Our target is 30S ribosomal protein S1 from Pseudonocardiaceae, possibly a single domain of it: MSQYQVSQAVWRDFLAQHADGGVIDATVTWALPFGALVELPPGVPGLLSRPAWTAEAEAGERVEVRIASLDVENRRVSVVPA

We start from this 75-residue minibinder: SFLIPYLLNRIGEELEKSPAGFAEVLDIVLDYYLAMREAAKIESPEERRRKMAEAEKEAERKLKELLERLEAANQ

Modelled complex:
């Protein structure tokens, strides 16, 4: 279990900002062998999982994503390419 | 440190054999990222370095433990 979470205020703002389930412009923060860690406005961490193995993400890269699942208990998201 | 990228690559190889452990590696990576982000806000260079080193060692420990479990499970 993670010791770190974004604040409740940031999480609440995130949910309100993306309530319609649309495309989100995320930033890659860390490229991993099995995907990428991204940051979703206004500051929520998310994971972009492969299967898109032909595209290599680089830190700082902008990617368009959609929310695939929410982990409300830990204030995290899983995303997929839009 | 060079160790974390190596461990992540090895864990990635084990996850290709079986996806068990995927949620745990995500938790470890996220904890490490957030710990480093918080440490970067520290004004004192000495304290900042200490906190970053703590975060790195904790992530290394957890990733090593996870890799060992995955290797054993995939035998």
């Amino acid at each position: 279990m993670s010791q770190y979470q974004v604040s409740q205020a940031v999480w609440r703002d995130f949910l309100a900002q993306h309530a319609d389930g649309g495309v989100i412009d995320a930033t890659v923060t860390w490229a991993l062998p099995f995907g990428a860690l991204v940051e979703l406005p206004p500051g929520v961490p998310g994971l972009l999982s492969r299967p898109a193995w032909t595209a290599e993400a680089e830190a700082g890269e902008r990617v368009e994503v959609r929310i695939a699942s929410l982990d409300v208990e830990n204030r995290r998201v899983s995303v997929v390419p839009a | 440190s060079f160790l974390i990228p190596y461990l992540l690559n090895r864990i990635g190889e084990e996850l290709e054999k079986s996806p068990a452990g995927f949620a745990e590696v995500l938790d470890i990576v996220l904890d490490y990222y957030l710990a480093m982000r918080e440490a970067a806000k520290i004004e004192s260079p000495e304290e900042r370095r200490r906190k970053m080193a703590e975060a790195e060692k904790e992530a290394e420990r957890k990733l090593k433990e996870l890799l060992e479990r995955l290797e054993a499970a995939n035998q």

The site spans several strands and nearby loops. Target W30, L32, F34, L37 and L47 form a hydrophobic patch, accompanied by Y4 and the charged E39 and R76. The binder meets it mainly with helix 2, helped by helix 1. Every structure and change in binding we discuss is predicted, not measured.

## Variant 1: L30D

Binder L30, on helix 2, rests against target P45 and R76. The complex bearing L30D is likely far looser than with the starting design, our current lead. No reliable binding arrangement emerges, probably because burying a charge here is costly.

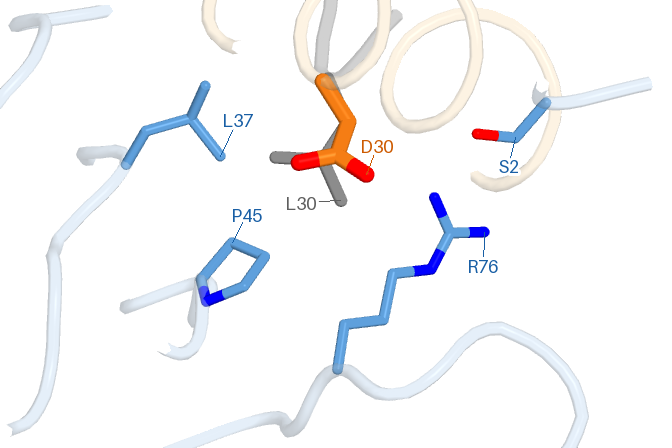
L30D, with the old side chain in gray, the new one in orange, and target S2, L37, P45 and R76 in blue. Only one of the repeated predictions is pictured each time, with dashes for its possible hydrogen bonds; only those that persist from model to model count as bonds in the text.

## Variant 2: L30Y+Y32M+L34H

We swap L30 together with binder Y32 and L34, which touch target W30 and Y4 respectively. The predicted outcome is essentially no change, so the lead stays. Y30 keeps leucine's contacts, adds target L37 and hydrogen-bonds to the G46 backbone. M32 only grazes target W30, while H34 holds on to Y4. Gains and losses may cancel.

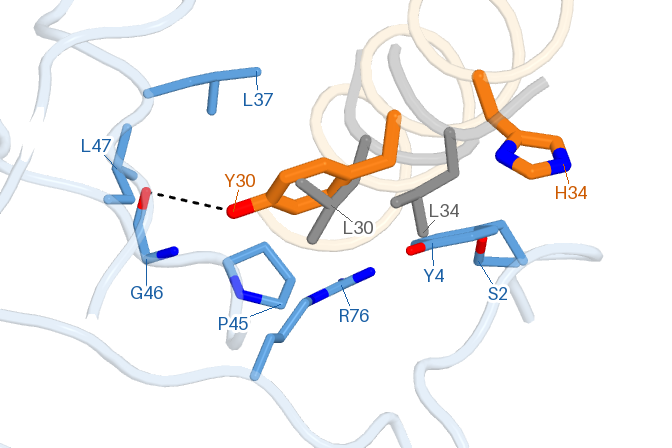
L30Y+L34H near target Y4, L37, P45, G46 and R76.

## Variant 3: V29W

Binder V29, on helix 2, sits against target W30 and L32. As a result of V29W, much of the predicted affinity is lost. The binder cannot be placed with confidence, which suggests there is too little room for tryptophan.

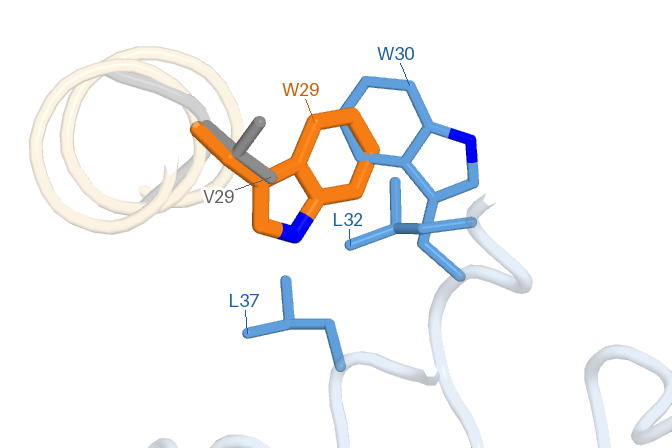
V29W laid onto the earlier design's pose, beside target W30, L32 and L37.

## Variant 4: V29E

The same valine, against target W30 and L32, now becomes glutamate. This complex is likely looser than with the current lead. Its arrangement is again uncertain; a carboxylate presumably suits these hydrophobic neighbours poorly.

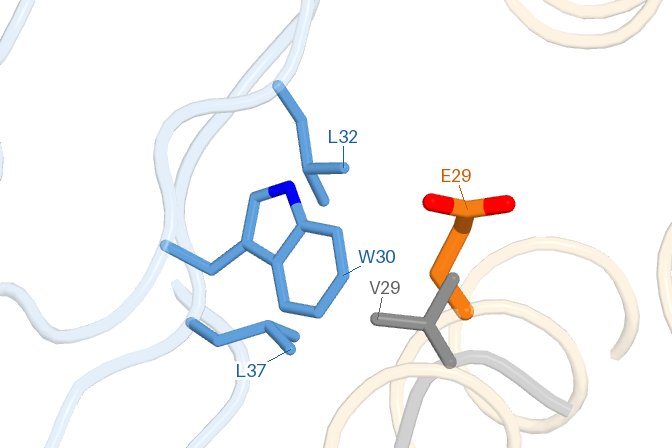
V29E beside target W30, L32 and L37.

## Variant 5: L8I+A23E+V29S

Binder L8, on helix 1, touches target W30, P33 and F34. On helix 2, A23 has no lasting partner, and V29 meets target W30 and L32. The predicted outcome of these three swaps is an improvement, and this becomes the current lead.

I8 adds target L32, S29 keeps only W30, and E23 remains unengaged. Binder L15 and L26 gain contact with target F34. The helices may settle more snugly, but we cannot credit any single swap.

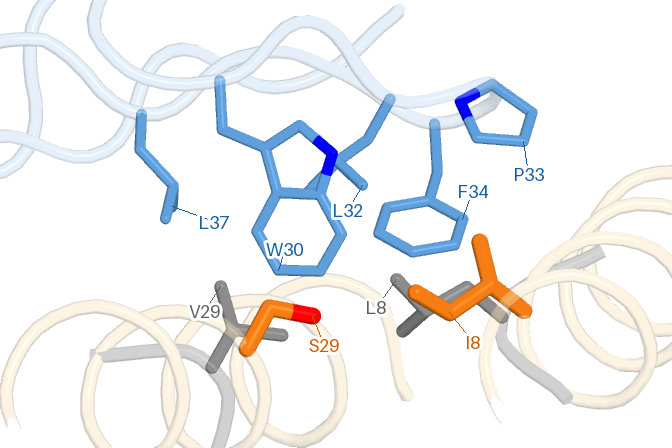
L8I+V29S with target W30, L32, P33 and F34.

## Variant 6: E38P

Binder E38 lies against target Y4. With E38P, predicted affinity is lost. Proline gives up that contact, and binder L15 leaves target F34. Lacking a backbone amide hydrogen, proline may distort helix 2.

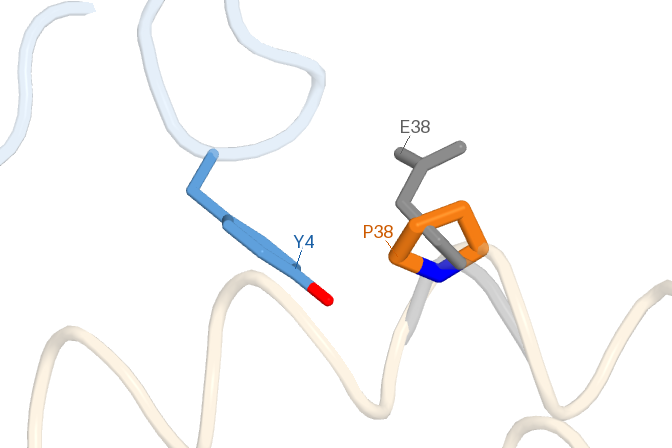
E38P beside target Y4.

## Variant 7: F22T

Binder F22, on helix 2, contacts target loop residues F34 and R50. The complex bearing F22T is likely far tighter, and we carry it forward. Threonine only brushes target F34 and S49, so the contacts do not explain the gain. Perhaps the large ring crowds this spot.

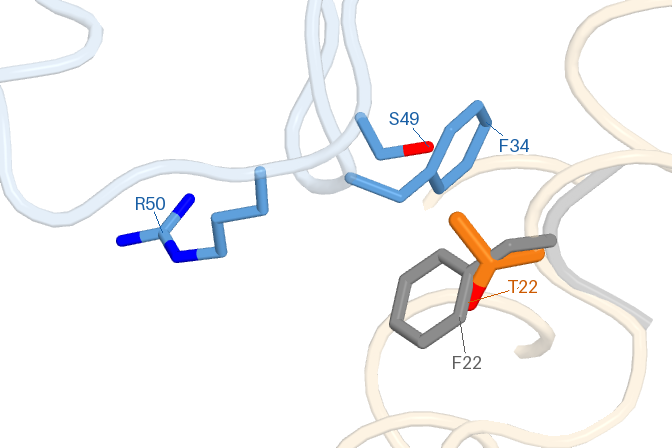
F22T with target F34, S49 and R50.

## Variant 8: Y33I

Next we swap binder Y33, which reaches from helix 2 to target T29 and L37. The predicted outcome is a steep decline. Isoleucine touches target W30 instead, apparently unable to cover the same surface as the long, flat tyrosine.

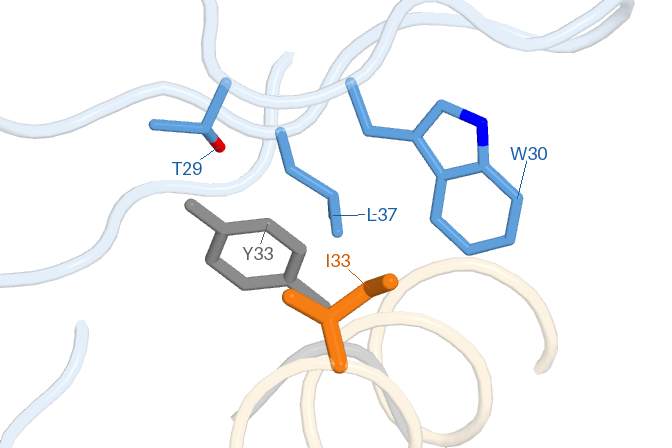
Y33I with target T29, W30 and L37.

## Variant 9: I8L+Y33L+L34F

Binder I8 touches target W30, L32, P33 and F34; Y33 covers target T29 and L37; and L34 meets target Y4. As a result of these swaps, predicted affinity falls sharply. L8 keeps only target W30, L33 skims target T29 and W30, and the new phenylalanine stays on target Y4. Losing the tyrosine plausibly contributes, though the effects cannot be separated.

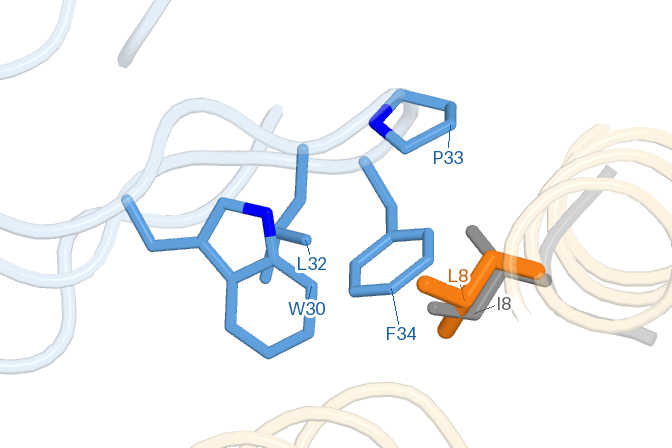
I8L with target W30, L32, P33 and F34.

## Variant 10: I8M+R37H+E38V

Binder I8 sits on that same patch, R37 forms a salt bridge with target E39, and E38 touches target Y4. The new complex is likely far looser than with the current lead. M8 loses target L32 and P33, H37 loses the bridge, and V38 retains target Y4. Poorer packing and the missing charge pair may both matter.

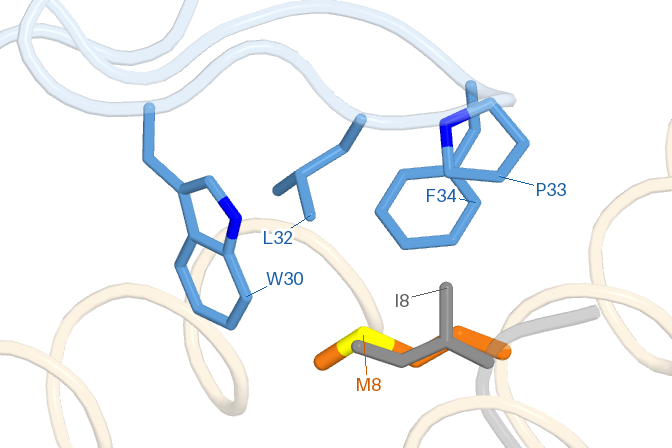
I8M with target W30, L32, P33 and F34.

## Variant 11: L26W

Binder L26, on helix 2, nestles among target F34, G35, L47 and S49. The predicted outcome of L26W is a large decline. Tryptophan touches more of the target, but binder L15 leaves target F34, L30 leaves target L47, and D31 loses its salt bridge to target R76. The bulk probably displaces the binder.

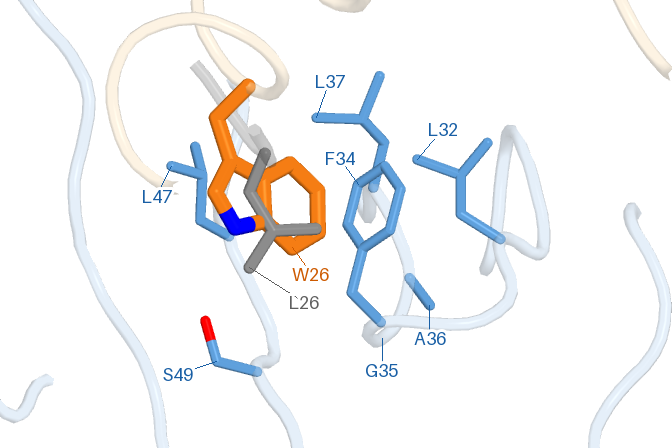
L26W among target L32, F34, G35, L37, L47 and S49.

## Variant 12: Y33S

We return to binder Y33, over target T29 and L37. As a result of Y33S, predicted affinity is lost. Serine hardly reaches target W30 and L37, again suggesting that the ring matters. The contacts do not tell us why it costs less than isoleucine.

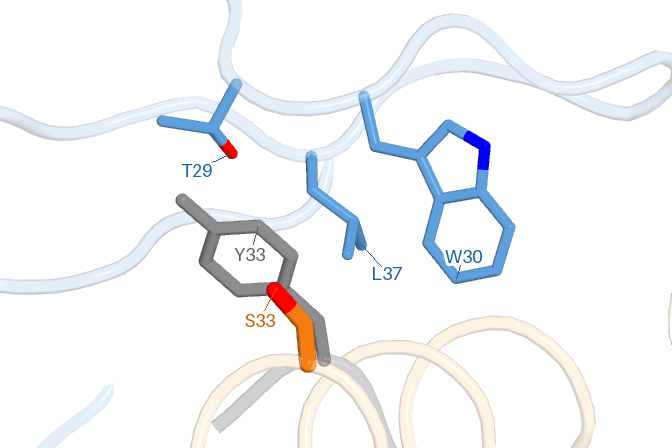
Y33S with target T29, W30 and L37.

## Variant 13: V25A

Binder V25, on helix 2, leans on target F34. The complex bearing V25A is likely tighter, and this becomes the current lead. Alanine keeps the contact, binder I11 joins it on F34, and T22 settles against target S49. A smaller side chain may allow a closer approach.

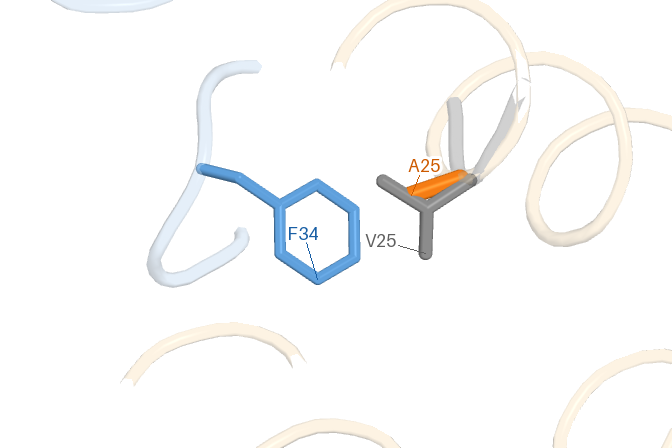
V25A beside target F34.

## Variant 14: L26V

Here we shorten binder L26, which touches target F34, G35, L47 and S49. The predicted outcome is a severe decline. Valine keeps only F34 and L47, and binder E23 loses a hydrogen bond to target S78. Taken with L26W, this suggests a pocket sized for leucine.

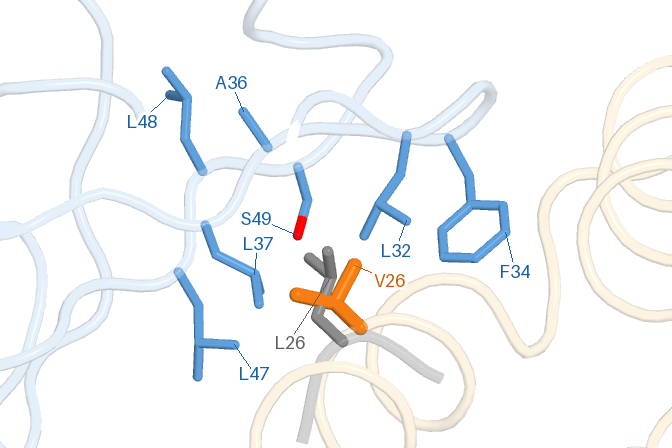
L26V among target F34, L37, L47 and S49.

## Variant 15: E54F

Binder E54, on helix 3, has no consistent contact with the target. With E54F, predicted affinity is essentially neither gained nor lost, and the lead stays. Phenylalanine finds no partner either, presumably because it lies outside the interface.

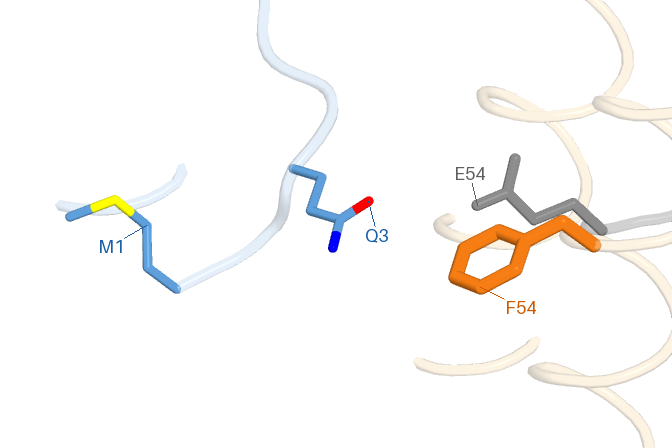
E54F with target M1 and Q3.

## Variant 16: A25E

Binder A25 rests on target F34. The complex bearing A25E is likely far looser than with the current lead. Glutamate leaves F34 and merely grazes target L32, and binder I11 loses F34 too. Both length and charge seem ill suited to this close, nonpolar contact.

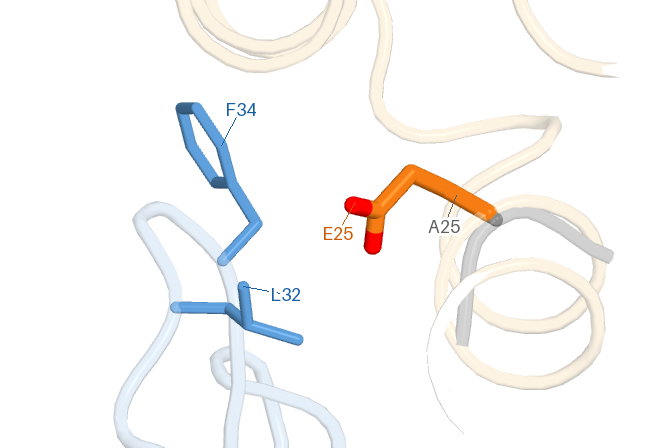
A25E with target L32 and F34.

## Variant 17: I28K

Binder I28 is on helix 2 but has no regular target partner. The predicted outcome of I28K is no appreciable change, so we keep the lead. Binder D27 gains a backbone hydrogen bond with target R76, but the lysine itself stays unengaged, which probably explains the tolerance.

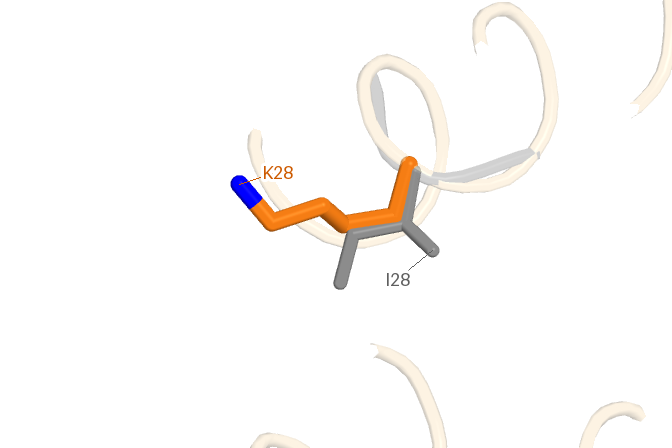
I28K, with no target residue close enough to draw.

## What this target wants

The best design carries L8I+F22T+A23E+V25A+V29S and is predicted to bind far better than the start, with a confidently modelled interface: SFLIPYLINRIGEELEKSPAGTEEALDISLDYYLAMREAAKIESPEERRRKMAEAEKEAERKLKELLERLEAANQ

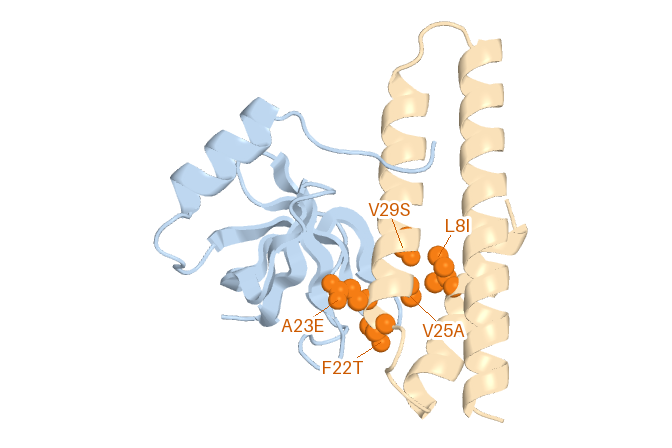
The final complex, with the target pale blue, the binder pale orange and the side chains that differ from the start as orange spheres.

The predictions favor a hydrophobic face on binder helix 2: leucine at 26 against target F34 and L47, leucine or possibly tyrosine at 30 over target P45, and tyrosine at 33 across target T29 and L37. Helix 1 adds I8, I11 and L15 around target F34.

They also favor small side chains nearby on the binder: threonine at 22, alanine at 25 and serine at 29, although S29 and I8 are supported only in combination with other swaps. In the model, binder D27 and D31 pair with target R76, and R37 with target E39. Binder positions 28 and 54 appear tolerant.

On the binder, the predictions argue against negative charge at 25, 29 or 30, tryptophan at 26 or 29, shortening L26, removing the ring at 33, and proline at 38. Here, fitting the available space appears to matter more than adding contacts.